Q: What is the target, and where does the binder sit?

A: It is a barstar family protein from Halomonas. An 89-residue minibinder pairs a strand with one of the target's strands and rests a helix alongside. All structures and effects here are computed, not measured, and come from comparing predicted interfaces.

Q: The target sequence is: MSIQLPQNGVYRLSAQAAESLDATVVPQVVVLNWHKLPVTQWSRDELLDGLARGLNFPDHFGHNWDAAWDCLTELTWQAGEHKIIVLPNTDQSSHDTQAMTTFLNLMGEACEHWKEQGQQLLVLIAWDEGSPVPEWLSGVPVLADE

The starting binder is: GLIDEYDTIHKGNTVRLSIERLDEPGWAIVTLDLPEINRRLQVILLEEFGRELYRKIKRAIQNAYDMSINELYEEILGITDEVVERARQ

Co-folded model of the target and the binder:
Amino acid sequence: MSIQLPQNGVYRLSAQAAESLDATVVPQVVVLNWHKLPVTQWSRDELLDGLARGLNFPDHFGHNWDAAWDCLTELTWQAGEHKIIVLPNTDQSSHDTQAMTTFLNLMGEACEHWKEQGQQLLVLIAWDEGSPVPEWLSGVPVLADE
Amino acid sequence: GLIDEYDTIHKGNTVRLSIERLDEPGWAIVTLDLPEINRRLQVILLEEFGRELYRKIKRAIQNAYDMSINELYEEILGITDEVVERARQ
């Protein structure tokens, strides 16, 4: 599946698409650095751990949302890099809605922060094709295929 | 079309490196996939630079005797920066 890269933001796409992504972009020099978060459950602790491991937060990371923000605003960038963070879907039947709402807001703010700095940050939320979209996720736009 | 590929194991980690031609004439994509650490690097550039990048990354993988997979990835990012800077000029 080919995905044209949008402006900075948080987007959702099918879990199948997220697992088989091959980016085909317009012919120009592009560096794509994909960070799949090692998360098996959408819970506060796993989201914070997943960010820390997937983005190499420092060892003294305080394991809270304020500490995550500090680390997200201190990312380092290769020249012309697009960072693509993927939150994989899980087989769990329930999610921590409060933690997900906080995570989505945090990542949206991080995308805007880096857009203001001229850096390209995308966050992709994998969601099962055909599953009902909960209200707390419905505000996240779908990544267009073309 | 596929130009070349190199698959190996580095200290228990799968390393897949490839270079392919894009449909746009003269352009290529170099892909490094490190599934056990959930990383993928893709670089789109003119084929001349893509072949250079592929060769340099392959050499770095082959010479990484004492490196962890994370240290190897960081070295590859450095190689990528050097080639990409020239490819943009």

In the binder, Phe49 and Tyr65 make no lasting target contact. True or false: p.Phe49Asp + p.Tyr65Glu would boost affinity.

A: True, predicted affinity goes up, and this candidate becomes the current lead. Neither new residue engages the target, so any effect is probably indirect. Binder Leu41 now meets target Asn33, and binder Leu77 meets target Gln78.

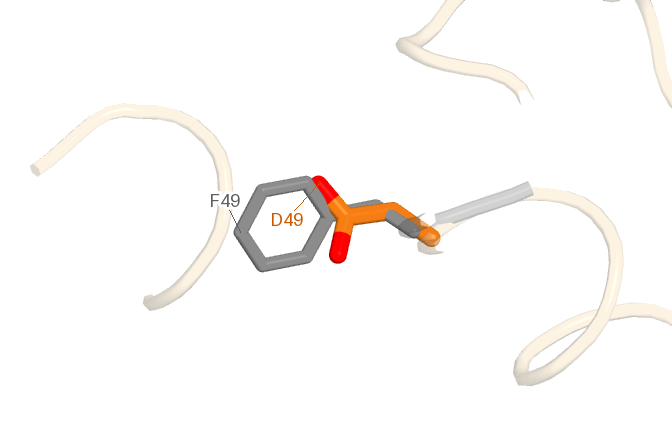
Here p.Phe49Asp appears with the old side chain gray and the new orange; target residues, otherwise blue, are too distant to draw. Dashes in these pictures mark polar contacts in a single prediction; the text follows the consensus of the predictions, so the two can differ.

Q: Binder Asn70 lacks a steady partner, while Glu85 rests against target Ala79. How does p.Asn70His + p.Glu85Arg affect the thermodynamic favourability of binding?

A: It goes up in the prediction, making this the current lead. His70 grazes target Asn56, and Arg85 keeps the Ala79 contact. The charge reversal may suit this acidic target, but neither edit is isolated.

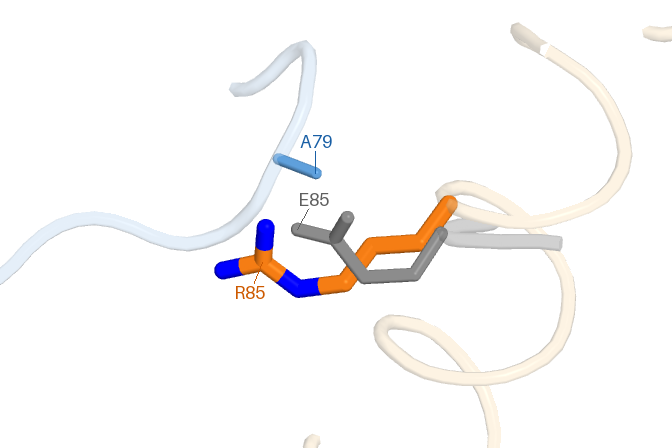
The edit p.Glu85Arg is shown beside target Ala79.

Q: Binder Tyr73 hydrogen-bonds to target Asn33; Arg88 bonds to target Val29's backbone and touches Gly80. How's binding affected by p.Tyr73Asp + p.Arg88Ser?

A: It isn't, really, in the prediction, so the current lead stays. Asp73 loses contact and Ser88 only brushes Val29. New bonds from binder Arg39 to target Asn33 and Trp34 may compensate.

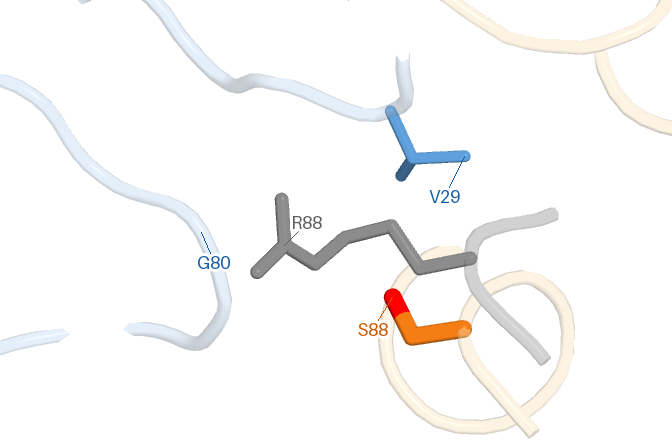
The edit p.Arg88Ser appears with target Val29 and Gly80.

Q: Binder Asn38 pairs backbones with target Lys36, and Leu77 skims target Asn33 and Gln78. What is the net effect of p.Asn38Ile + p.Leu77Gly?

A: A large net loss in predicted binding. Ile38 gives up that pairing and lies against target Pro38, Arg53 and Gly54. The strand may be fraying, and glycine may also destabilize the binder's helix.

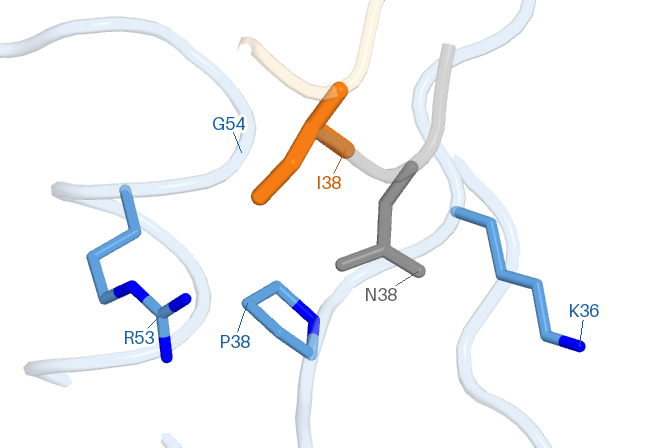
Target Lys36, Pro38, Arg53 and Gly54 accompany p.Asn38Ile.

Q: Binder Arg39 lies against target His35 and hydrogen-bonds to Asn56 and Gly54's backbone; Arg85 touches target Ala79. Rate p.Arg39Phe + p.Arg85Ala: helps, hurts, or neutral?

A: It hurts predicted binding. Phe39 contacts His35 and Gly54, but its ring cannot supply those hydrogen bonds, and Ala85 loses contact. Either could contribute.

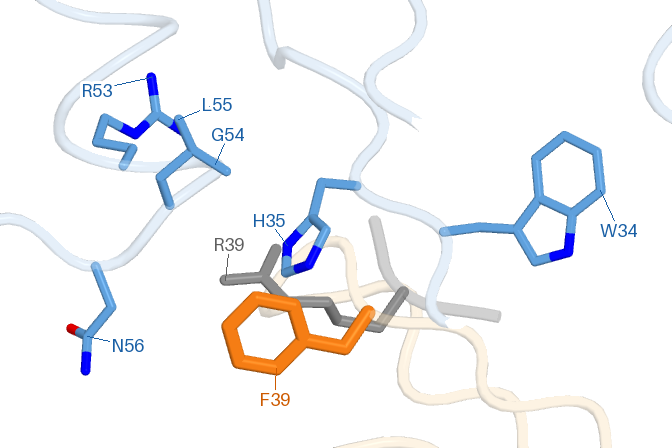
The edit p.Arg39Phe appears with target His35, Gly54 and Asn56.

Q: Next to that same Arg39, binder Arg40 pairs backbones with target Trp34 and leans on it. Does p.Arg39Gln + p.Arg40Gln raise, lower, or preserve binding?

A: It lowers modelled binding. Gln39 hydrogen-bonds to target His35 and Gly54 but not Asn56, while Gln40 keeps the Trp34 contacts. Losing positive charge may matter.

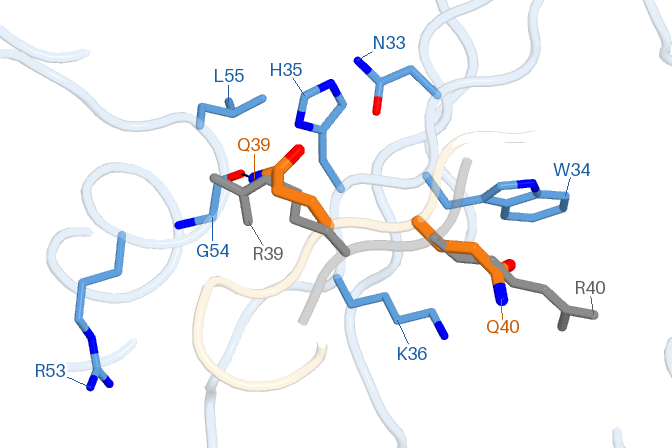
Target Trp34, His35 and Gly54 accompany p.Arg39Gln + p.Arg40Gln.

Q: In the current lead, Glu24 has no steady partner and Arg85 meets target Ala79. True or false: p.Glu24Val + p.Arg85Glu would boost affinity.

A: False; predicted affinity goes down. Val24 reaches target Pro27, but Glu85 disengages. Giving up arginine plausibly outweighs the added nonpolar contact.

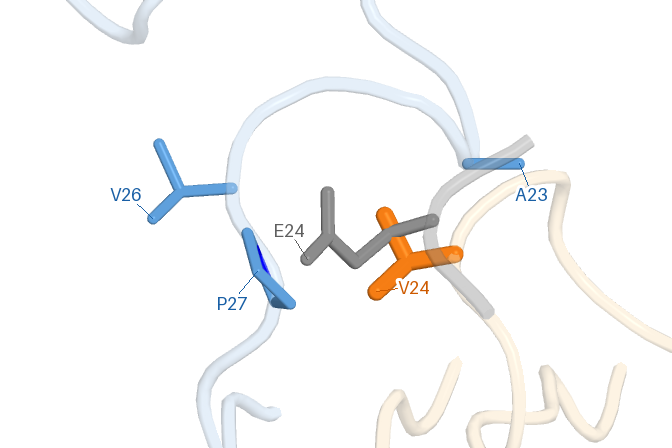
The edit p.Glu24Val is shown with target Ala23, Val26 and Pro27.

Q: Binder Leu22 makes no regular contact, while Val84 nestles against target Val31 and Ala79. How does p.Leu22Phe + p.Val84Ala affect the favourability of binding?

A: It goes down sharply in the prediction. Phe22 merely grazes target Val25, and Ala84 only skims target Val29 and Val31. Alanine is probably too small to fill this hydrophobic patch, though Phe22 may share the blame.

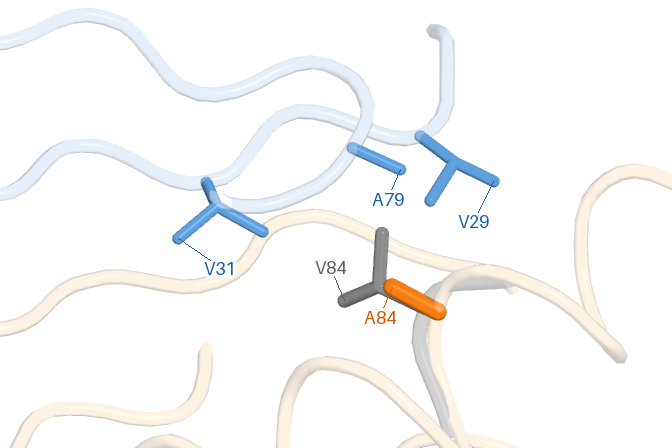
Target Val29, Val31 and Ala79 accompany p.Val84Ala.

Q: Binder Leu77 brushes target Asn33 and Gln78, and Arg85 touches target Ala79. How's binding affected by p.Leu77Met + p.Arg85Asp?

A: Negatively, as modelled. Met77 settles against Gln78 with a backbone hydrogen bond, but Asp85 hardly reaches Ala79, which binder Asp81 and Val84 also release. The helix seems to loosen its hold there.

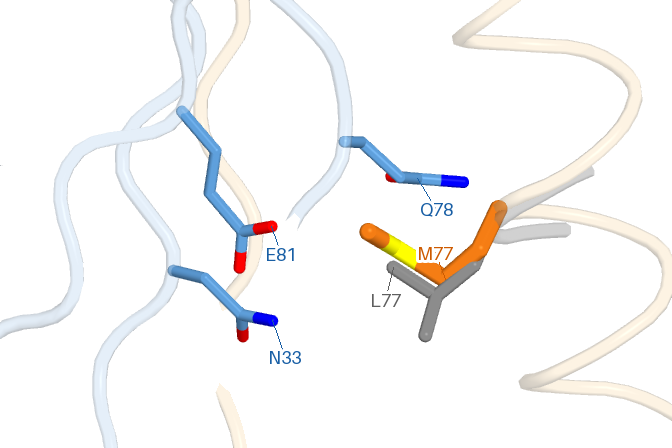
The edit p.Leu77Met appears with target Asn33, Gln78 and Glu81.

Q: Binder Leu22 lacks a steady partner, and Arg88 engages target Val29 and Gly80. What is the net effect of p.Leu22Tyr + p.Arg88His?

A: No net effect is predicted, so neither edit is kept. Tyr22 hydrogen-bonds to target Val25's backbone, perhaps offsetting the bond lost at His88, which still rests on Val29.

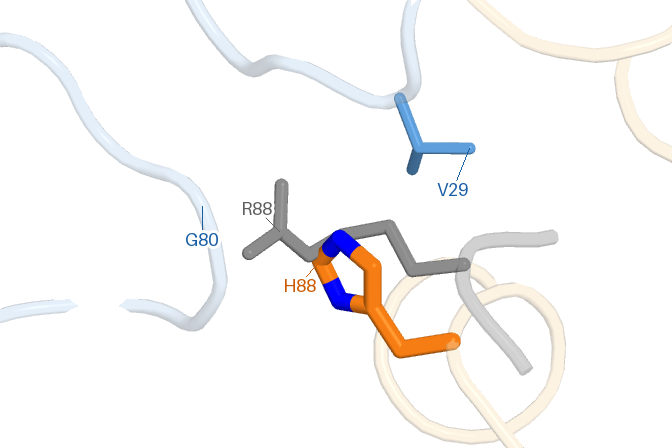
The edit p.Arg88His is shown beside target Val29 and Gly80.

Q: Binder Arg39 holds target His35, Gly54 and Asn56, and Arg85 meets target Ala79. How would you rate p.Arg39Thr + p.Arg85Glu?

A: It hurts computed binding. Thr39 only grazes target Asn33, Trp34 and His35, and Glu85 scarcely meets Ala79. Threonine looks too short to reach arginine's hydrogen-bond partners, and both edits make the binder more negative.

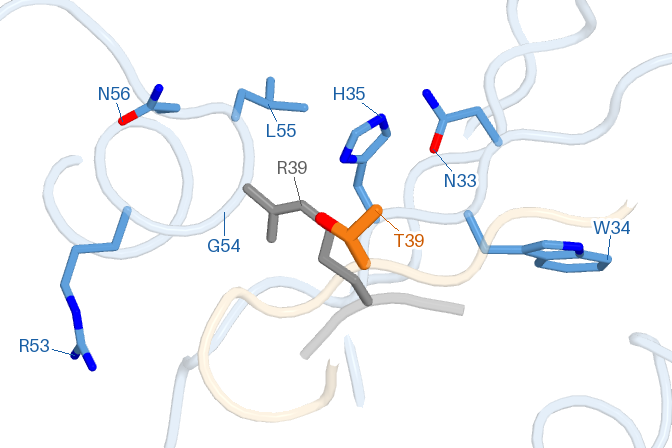
Target Asn33, Trp34, His35, Gly54 and Asn56 accompany p.Arg39Thr.

Q: Binder Arg39 has those same partners, and Leu45 touches target Val29. Does p.Arg39Met + p.Leu45Phe raise, lower, or preserve binding?

A: It lowers predicted binding. Met39 keeps only target His35, suggesting that length without polar groups is insufficient. Phe45 still meets Val29, but its bulk may disturb the helix, as binder Val84 leaves target Val31.

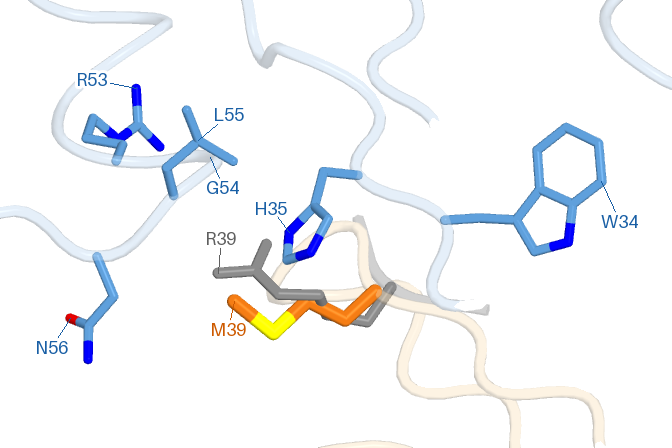
The edit p.Arg39Met appears with target His35, Gly54 and Asn56.

Q: Binder Arg40 and Gln42 pair backbones with target Trp34 and Leu32 respectively, and Gln42 also hydrogen-bonds to Trp34. True or false: p.Arg40Glu + p.Gln42Leu would boost affinity.

A: False; expected affinity goes down. The pairing survives, but Leu42 lacks the bond to Trp34. Glu40 may also be repelled by the acidic target.

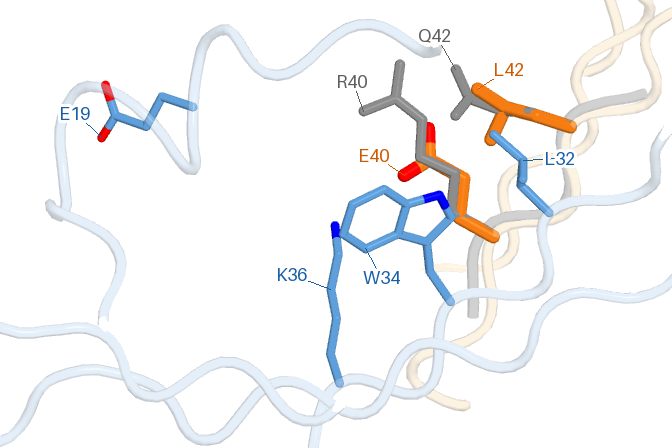
Target Glu19, Leu32, Trp34 and Lys36 accompany p.Arg40Glu + p.Gln42Leu.

Q: Binder Asn38 pairs with target Lys36, and Arg88 engages target Val29 and Gly80. How does p.Asn38Arg + p.Arg88Leu affect the favourability of binding?

A: It is essentially unaffected in the prediction, and the current lead stands. Arg38 retains the pairing and adds target Pro38, while Leu88 covers target Val29 and Ala79. Backbone pairing may matter more than asparagine itself.

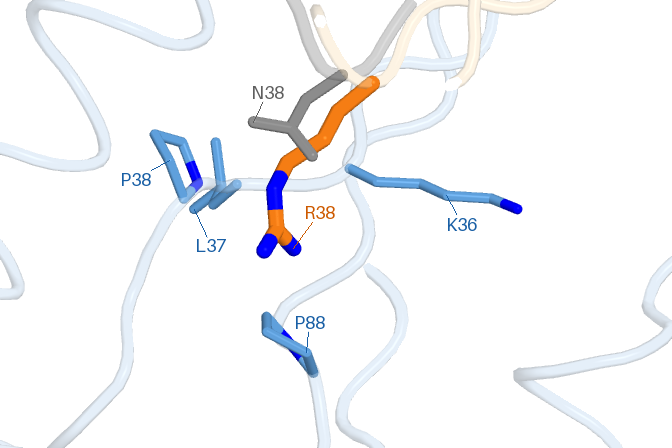
The edit p.Asn38Arg is shown with target Lys36 and Pro38.

Q: Binder Asp81 touches target Gln78 and bonds to the backbone of Ala79, which binder Arg85 also contacts. How's binding affected by p.Asp81Thr + p.Arg85Glu?

A: Negatively, by prediction. Thr81 bonds to Gln78 instead, and Glu85 still touches Ala79. The lost backbone bond, the reversed charge or both could be responsible.

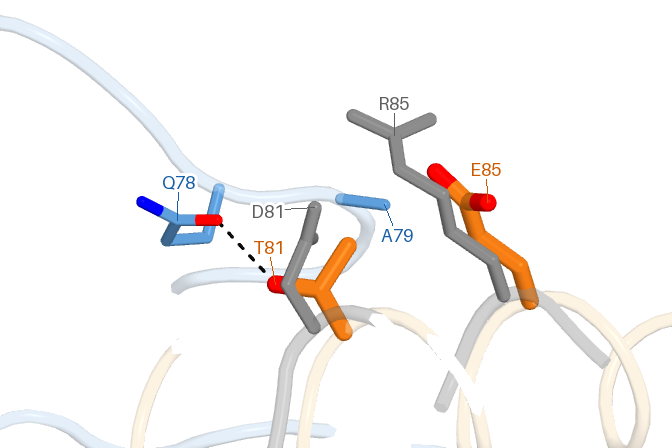
Target Gln78 and Ala79 accompany p.Asp81Thr + p.Arg85Glu.

Q: Binder Ile44 pairs backbones with target Val30, and Arg88 holds target Val29 and Gly80. What is the net effect of p.Ile44Glu + p.Arg88His?

A: A large net loss in modelled binding. Glu44 keeps the pairing and bonds to target Gln28's backbone, His88 shifts to Val30, and binder Trp27 loses target Pro27 and Val29. Since His88 is tolerated alongside Tyr22, the likelier cause is Glu44's charge in nonpolar surroundings.

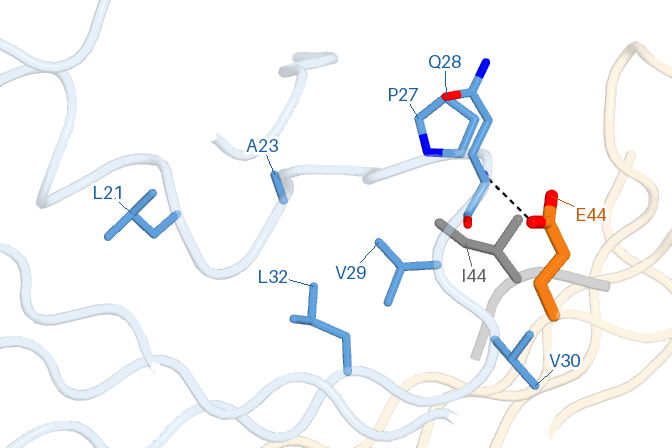
The edit p.Ile44Glu appears with target Leu21, Gln28, Val30 and Leu32.

Q: Binder Trp27 spans target Pro27, Gln28 and Val29, and Asp81 engages target Gln78 and Ala79. Rate p.Trp27Leu + p.Asp81Val.

A: It hurts predicted binding badly. Leu27 retains only Pro27, and Val81 touches Gln78 without bonding to Ala79. Losing the broad ring and the polar anchor may both count.

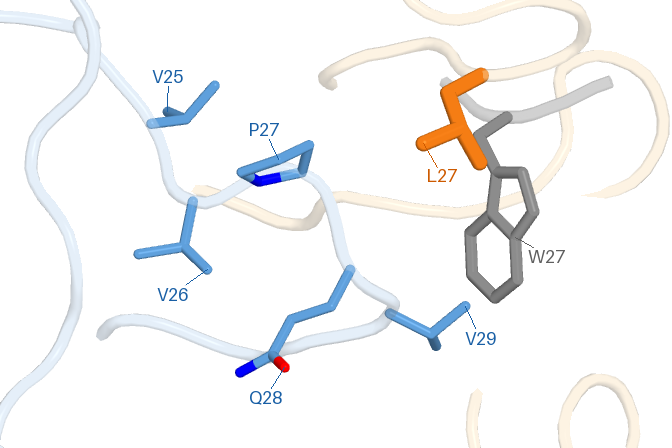
Target Pro27, Gln28 and Val29 accompany p.Trp27Leu.

Q: Binder Trp27 covers that same stretch, and Ala87 touches target Val29. Does p.Trp27Met + p.Ala87Val raise, lower, or preserve binding?

A: It lowers computed binding. Val87 keeps Val29, but Met27 just brushes target Gln28. A flexible chain appears to be a poor substitute for tryptophan's flat surface.

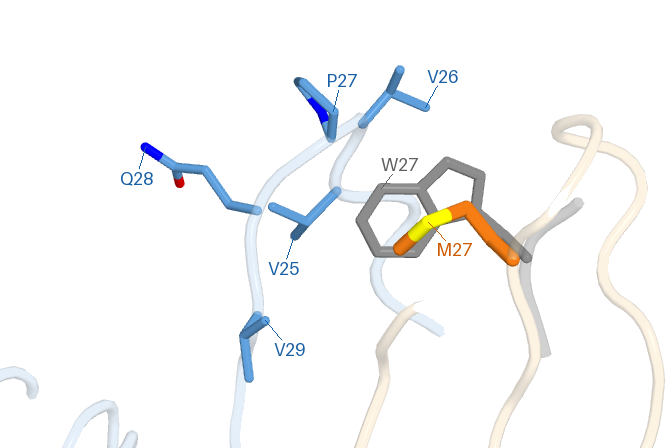
The edit p.Trp27Met is shown with target Pro27, Gln28 and Val29.

Q: Which candidate is best overall?

A: The one carrying p.Phe49Asp + p.Tyr65Glu + p.Asn70His + p.Glu85Arg. Its predicted binding is far better than the starting design's, and its interface is modelled confidently.

Its sequence is: GLIDEYDTIHKGNTVRLSIERLDEPGWAIVTLDLPEINRRLQVILLEEDGRELYRKIKRAIQNAEDMSIHELYEEILGITDEVVRRARQ

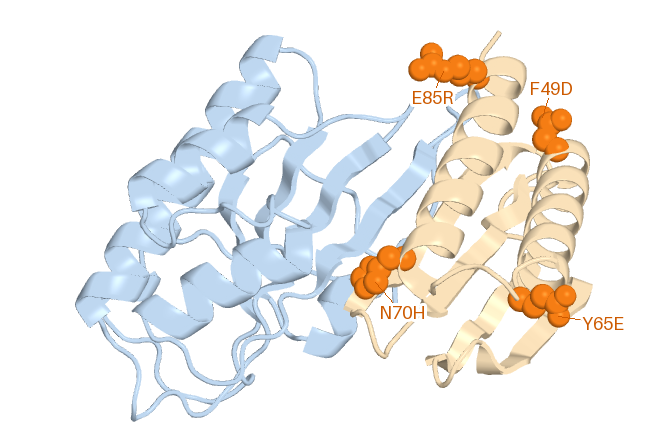
The final complex shows the target in pale blue and the binder in pale orange, with side chains changed from the start as orange spheres.

Q: What does this target want from a binder?

A: Because the edits come in pairs, individual preferences are inferences. The predictions favor unbroken backbone pairing from binder positions 38, 40, 42 and 44 to target Lys36, Trp34, Leu32 and Val30. Along that binder strand, they favor arginine at 39 and 40, a hydrogen-bonding side chain at 42 and a nonpolar one at 44.

Around it, they favor a broad aromatic at binder 27 over target Pro27 to Val29, valine at 84 against target Val31, and aspartate at 81 with arginine at 85 beside target Ala79. Binder position 88 tolerates several side chains. The predictions disfavor shrinking 27 or 84, replacing Arg39, putting glycine in the helix at 77, and placing acids at 40, 44 or 85.